Designing a minibinder against a MerR family regulator

How can a small helical binder cover a surface where oily side chains lie among charged and polar groups? It must bury the former without stranding the latter. The target is a MerR family transcriptional regulator from a Chloroflexota bacterium, possibly just one domain of it.

Target: MTNLPQDEPLFQISVVSKIIGIHQQTIRSYERMGFVRPARSNGNTRLFSSRDIDQIGQIVSWISDLGLNLAGVEVMLRMQTQINDLETKTRSLEEENARLRQQIDPPNSHRMDNDDDQEFGANFLKRFQ

Starting binder: DDKAKRRLFERLLSKAKEFLRAFRKSGQSPKAISKVKEYFVSAFREAFGSDDTKEFKRILMSQ

The predicted pose of the binder on its target:
Amino acid sequence: MTNLPQDEPLFQISVVSKIIGIHQQTIRSYERMGFVRPARSNGNTRLFSSRDIDQIGQIVSWISDLGLNLAGVEVMLRMQTQINDLETKTRSLEEENARLRQQIDPPNSHRMDNDDDQEFGANFLKRFQ
Amino acid sequence: DDKAKRRLFERLLSKAKEFLRAFRKSGQSPKAISKVKEYFVSAFREAFGSDDTKEFKRILMSQ
């Protein structure tokens, strides 16, 4: 599954407001705070991706379900960034490991000890995406 | 292996404690802090299963 459809900027702010059920001004304030960064069309119209919509929905859920203030939302977004960075590093290490195995020990390997540890951590980290 | 899983458990617990301290510094209500703890426990349970989750929850709730 590729992530290109999730990152494609497709939705105007009015559609996002209807989908999430919040006012457009709230969405604009999230942009000003840096919580989301939608693309701009040639006419300077905000275009949101599915990933942007998911993030706005997540922020709304943190406020409504957990009772976080906006400073707490910033903490959650910092945590999400750290999790994303760890996932990226894990993926890079997995790719390097596979490349090194092709050079040294062409594969019939059934030993996946390091892969199990990385998969365990990656599964936990997905919860925070 | 069990040693690698234990190290990952301790790293995740340490991170959860770090973020709890950040939430306390951000001025959250006690109710919000309690809900954040449960949010972390739920995420941990989804990834690790029930036995390790009991220990994670016990330690985190005491924070």

Every structure and binding outcome here is computed, not measured. Each step makes substitutions in the binder and is compared with the running best, initially the starting design.

1. Problem: In helix 1, F23 rests against target L68, G72, V75 and M76, while loop residue Q28 touches target L68 and hydrogen-bonds to N69. Does F23I/Q28N affect binding? Solution: It seems to: predicted binding improves, and both substitutions are kept. I23 contacts target V75, N28 retains the hydrogen bonds, and binder A32 and V36 reach target G67 and L68. Smaller side chains may let the binder settle closer, though neither can be credited alone.

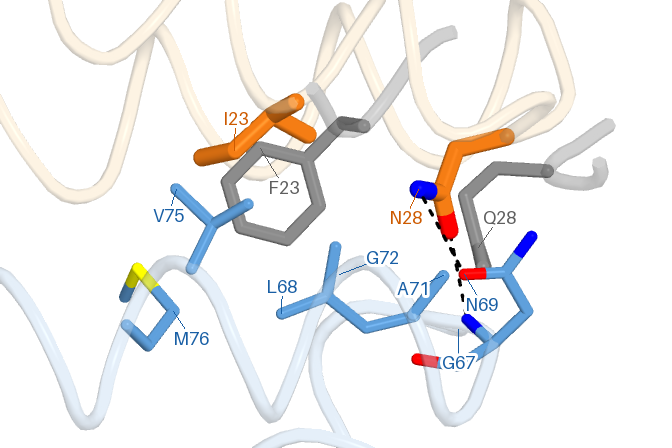
F23I/Q28N near target L68, N69, V75 and M76, with old side chains gray, new ones orange and target residues blue. The close-ups each come from a single predicted structure, whose polar contacts are dashed; the text follows the consensus of the predictions, so the two can differ.

2. Problem: R11 grazes target D117, L12 contacts target F120, and the G27 backbone hydrogen-bonds to target N69. What would you anticipate from R11I/L12T/G27P? Solution: A steep predicted decline, with no reliable placement of the binder. Proline may distort the loop, and β-branched residues may weaken helix 1, but the causes cannot be separated.

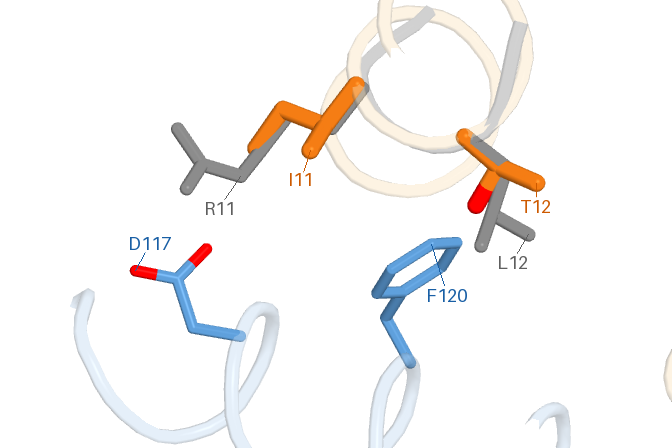
R11I/L12T overlaid on the earlier pose, with target D117 and F120.

3. Problem: L12, in helix 1, leans against target F120. Is L12F favourable or unfavourable? Solution: Unfavourable, as modelled. The ring meets target G121 and F124 instead, perhaps because it is too bulky to sit where leucine does.

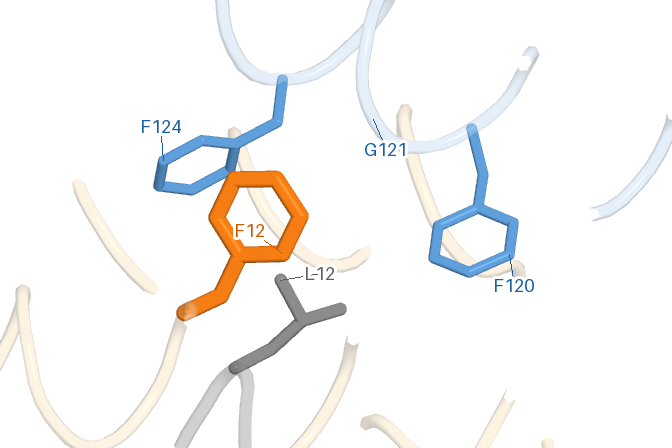
L12F with target F120, G121 and F124.

4. Problem: A47, in helix 2, touches target N123. Does A47K favour binding or disfavour it? Solution: It is predicted to favour it, and is carried forward. K47 finds no consistent partner here. Binder R11 gains target L86, while binder L8 loses target F120, and binder S42 and A43 lose target R127. This suggests a shifted fit, without clearly explaining the gain.

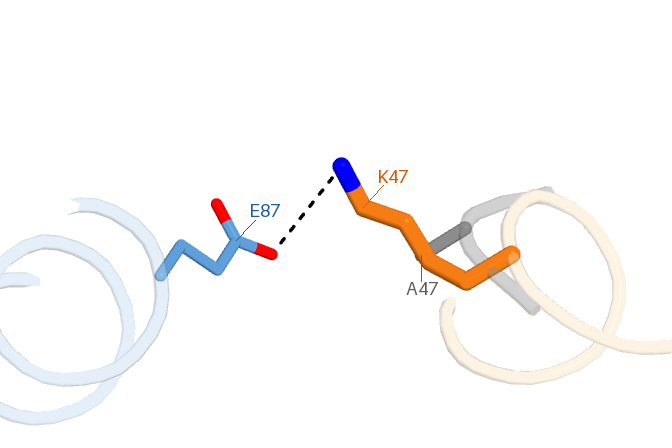
A47K with target E87, the old binder overlaid on the new pose.

5. Problem: In helix 2, A32 brushes target L66, G67 and L68, and K35 lies against target L66. What happens to binding in A32D/K35R? Solution: It likely drops sharply, although R35 adds a hydrogen bond to the target L66 backbone. D32 presses against target G67, where burying a carboxylate may be costly.

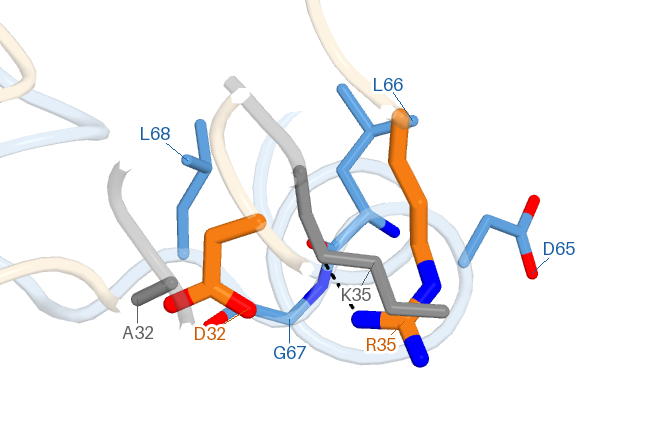
A32D/K35R beside target D65, L66, G67 and L68.

6. Problem: A4 has no regular partner, while Y39 in helix 2 hydrogen-bonds to target W62 and contacts W62, L66 and M76. How does A4T/Y39H affect affinity? Solution: Predicted affinity decreases. T4 stays unengaged, and H39 retains only target L66. Losing tyrosine's reach and hydroxyl is the likelier cause, though it is not tested alone.

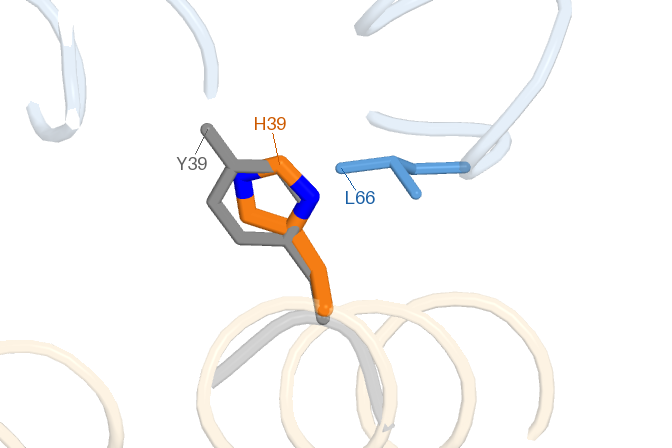
Y39H with target L66, the old binder overlaid on the new pose.

7. Problem: F19 covers target V75, R78, M79 and Q82. S26 touches target A71, N28 touches target L68, and both hydrogen-bond to target N69. Does F19G/S26A/N28K affect binding? Solution: It seems to: predicted binding weakens greatly, and no dependable pose emerges. Glycine may destabilise helix 1 while the other substitutions disturb the polar pairing with target N69.

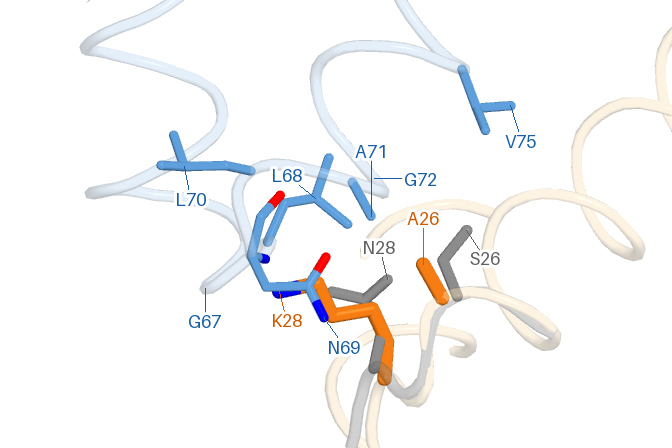
S26A/N28K overlaid on the earlier pose, with target L68, N69 and A71.

8. Problem: K15, in helix 1, hydrogen-bonds to target Q82. What would you expect from K15Y? Solution: Essentially no predicted change, so lysine stays. The ring lies against target I83 and L86, and this nonpolar contact may offset the lost hydrogen bond.

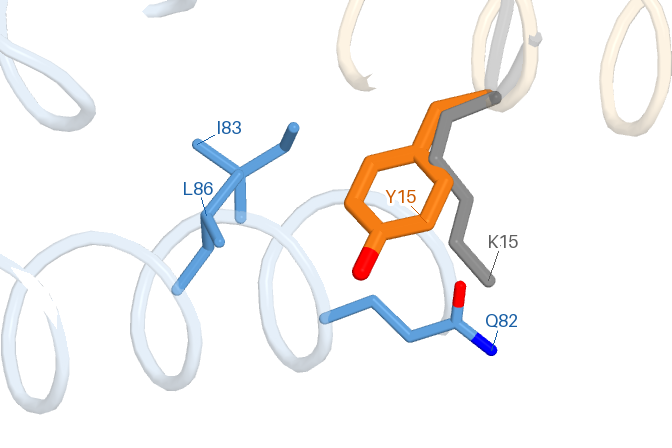
K15Y with target Q82, I83 and L86, the old binder overlaid on the new pose.

9. Problem: F9, in helix 1, makes no lasting target contact. Is F9K favourable or unfavourable? Solution: Favourable in the prediction, and it joins the running best. K9 is equally unengaged, so contacts offer no explanation. Lysine may simply suit a position away from the interface better.

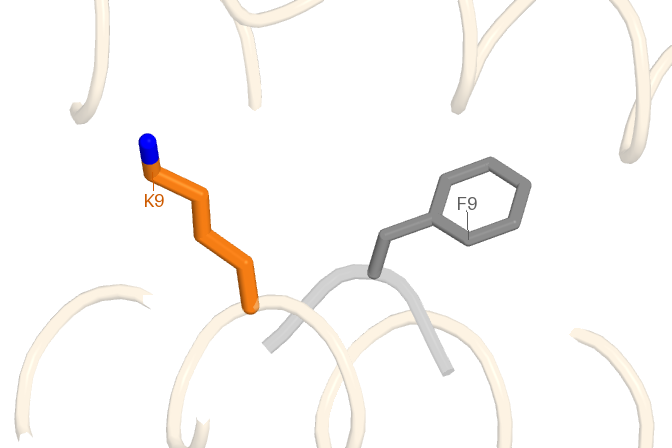
F9K, with no target residue close enough to draw.

10. Problem: D1 has no settled partner, A4 skims target E94, and F19 spans target V75, R78, M79 and Q82. Does D1S/A4Y/F19A favour binding or disfavour it? Solution: The model favours it, and all three are kept. S1 grazes target E94, Y4 meets target L93, E94 and N97, and A19 contacts target M79. Binder L8 gains target E87, and binder K15 trades its hydrogen bond for packing against target Q82 and L86. Removing the large ring may let helix 1 lie closer along the target.

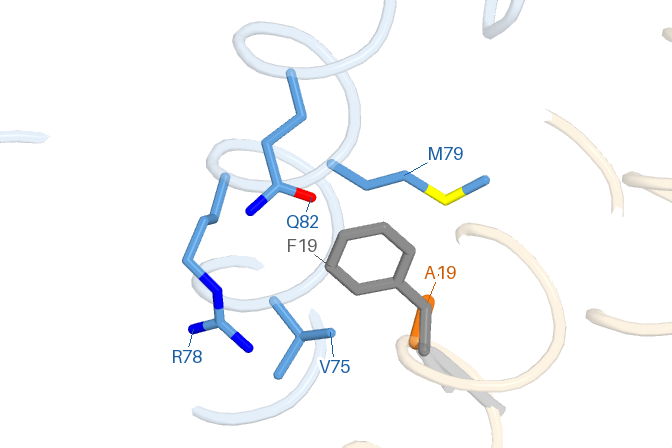
F19A with target V75, R78, M79 and Q82.

11. Problem: Y4 contacts target L93, E94 and N97, and A22 touches target V75. What happens to binding in Y4A/A22G? Solution: It likely stays put, and the running best stands. A4 and G22 only skim target E94 and V75, respectively, suggesting that the tyrosine's contacts are dispensable.

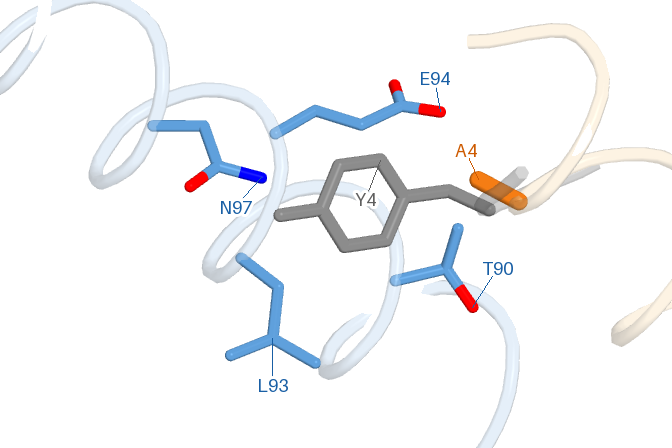
Y4A with target T90, L93, E94 and N97.

12. Problem: I23 sits against target V75 and M76. How does I23L affect affinity? Solution: There is no discernible predicted effect, so isoleucine remains. L23 contacts target L68, G72 and V75, and this oily patch apparently accepts either shape.

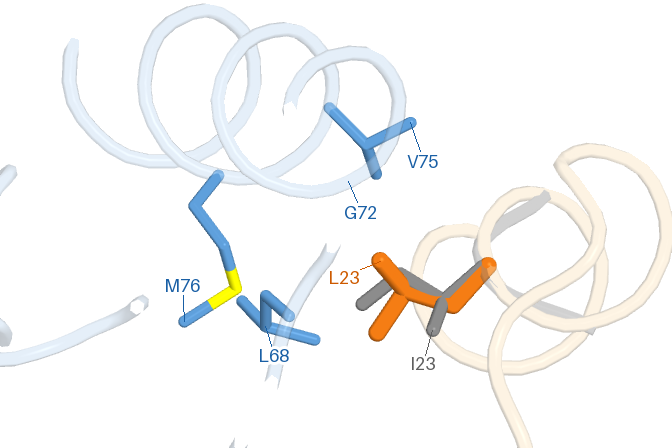
I23L with target L68, G72, V75 and M76.

13. Problem: A32 lightly touches the target loop around L66, G67 and L68. Does A32L affect binding? Solution: It seems to: predicted binding weakens greatly. L32 contacts all three, but binder L8, A19 and I23 lose target E87, M79 and M76, respectively. The larger side chain probably wedges the partners apart, and crowding could also apply to D32 in step 5.

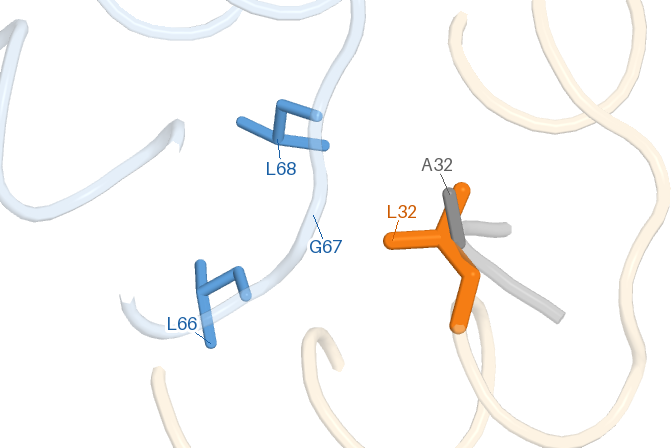
A32L against target L66, G67 and L68.

14. Problem: A22, in helix 1, rests against target V75. What would you anticipate from A22Y? Solution: Essentially no predicted change, and alanine stays. Y22 also contacts only target V75, so its extra bulk probably points outward.

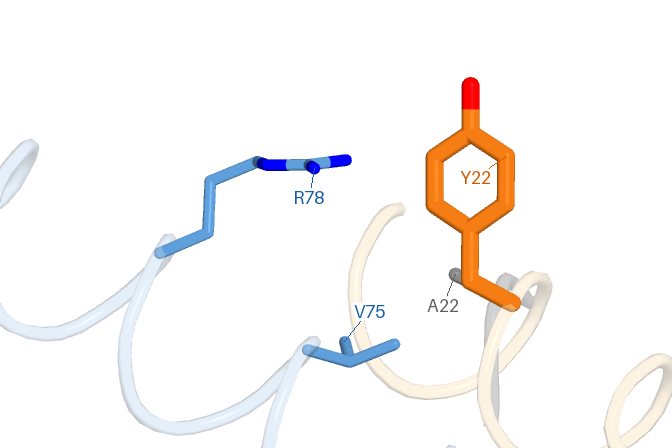
A22Y with target V75 and R78.

15. Problem: K5 brushes target E94, and F40 in helix 2 contacts target M76, M79 and L125. Is K5E/F40M favourable or unfavourable? Solution: Neither; it looks neutral in the model and is not adopted. E5 has no stable partner, and M40 retains only target M79. Methionine may supply enough nonpolar bulk here.

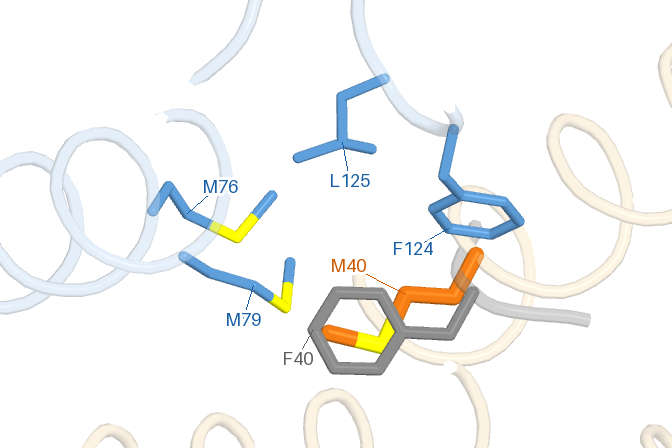
F40M with target M76, M79, F124 and L125.

16. Problem: A22 still touches target V75. Does A22G alone favour binding or disfavour it? Solution: Neither, the prediction suggests, so the running best stands. G22 only grazes target V75, and binder L8 loses target E87. With step 11, this implies that neither Y4 nor the A22 methyl is essential.

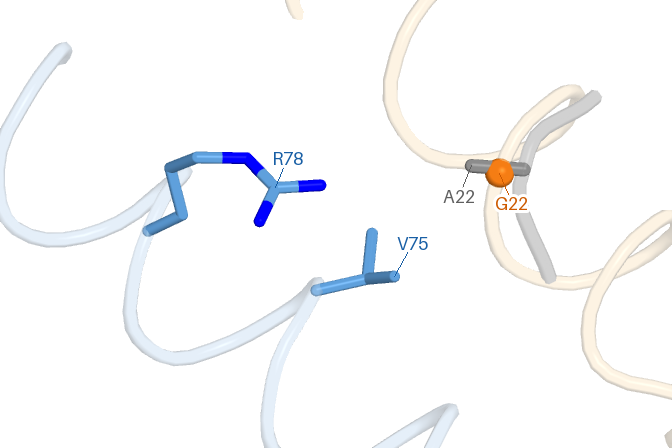
A22G with target V75 and R78.

The best design overall comes from step 10. It carries D1S/A4Y/F9K/F19A/F23I/Q28N/A47K and is predicted to bind far better than the start, in a confidently modelled pose.

Final binder: SDKYKRRLKERLLSKAKEALRAIRKSGNSPKAISKVKEYFVSAFREKFGSDDTKEFKRILMSQ

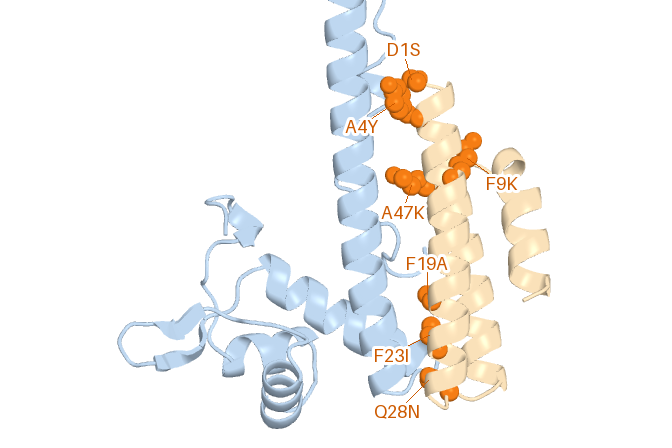
The final complex, target pale blue and binder pale orange, with side chains that differ from the start as orange spheres.

What does this target want? The predictions favour compact nonpolar residues along helix 1: L12 against target I83 and F124, A19 against target M79, and isoleucine or leucine at 23 against target V75. At the turn, the binder's S26 backbone and N28 hydrogen-bond to target N69. On helix 2, they favour a small residue at 32, tyrosine at 39 reaching target W62, and nonpolar bulk at 40 against target M79. Lysine suits binder positions 9 and 47, and K47 forms a salt bridge with target E87 in the final model. Positions 4, 15 and 22 appear tolerant.

The predictions disfavour leucine at 32 and phenylalanine at 12. Aspartate at 32, histidine at 39, glycine at 19, proline at 27 and lysine at 28 are also suspect, though each is tried only alongside other substitutions.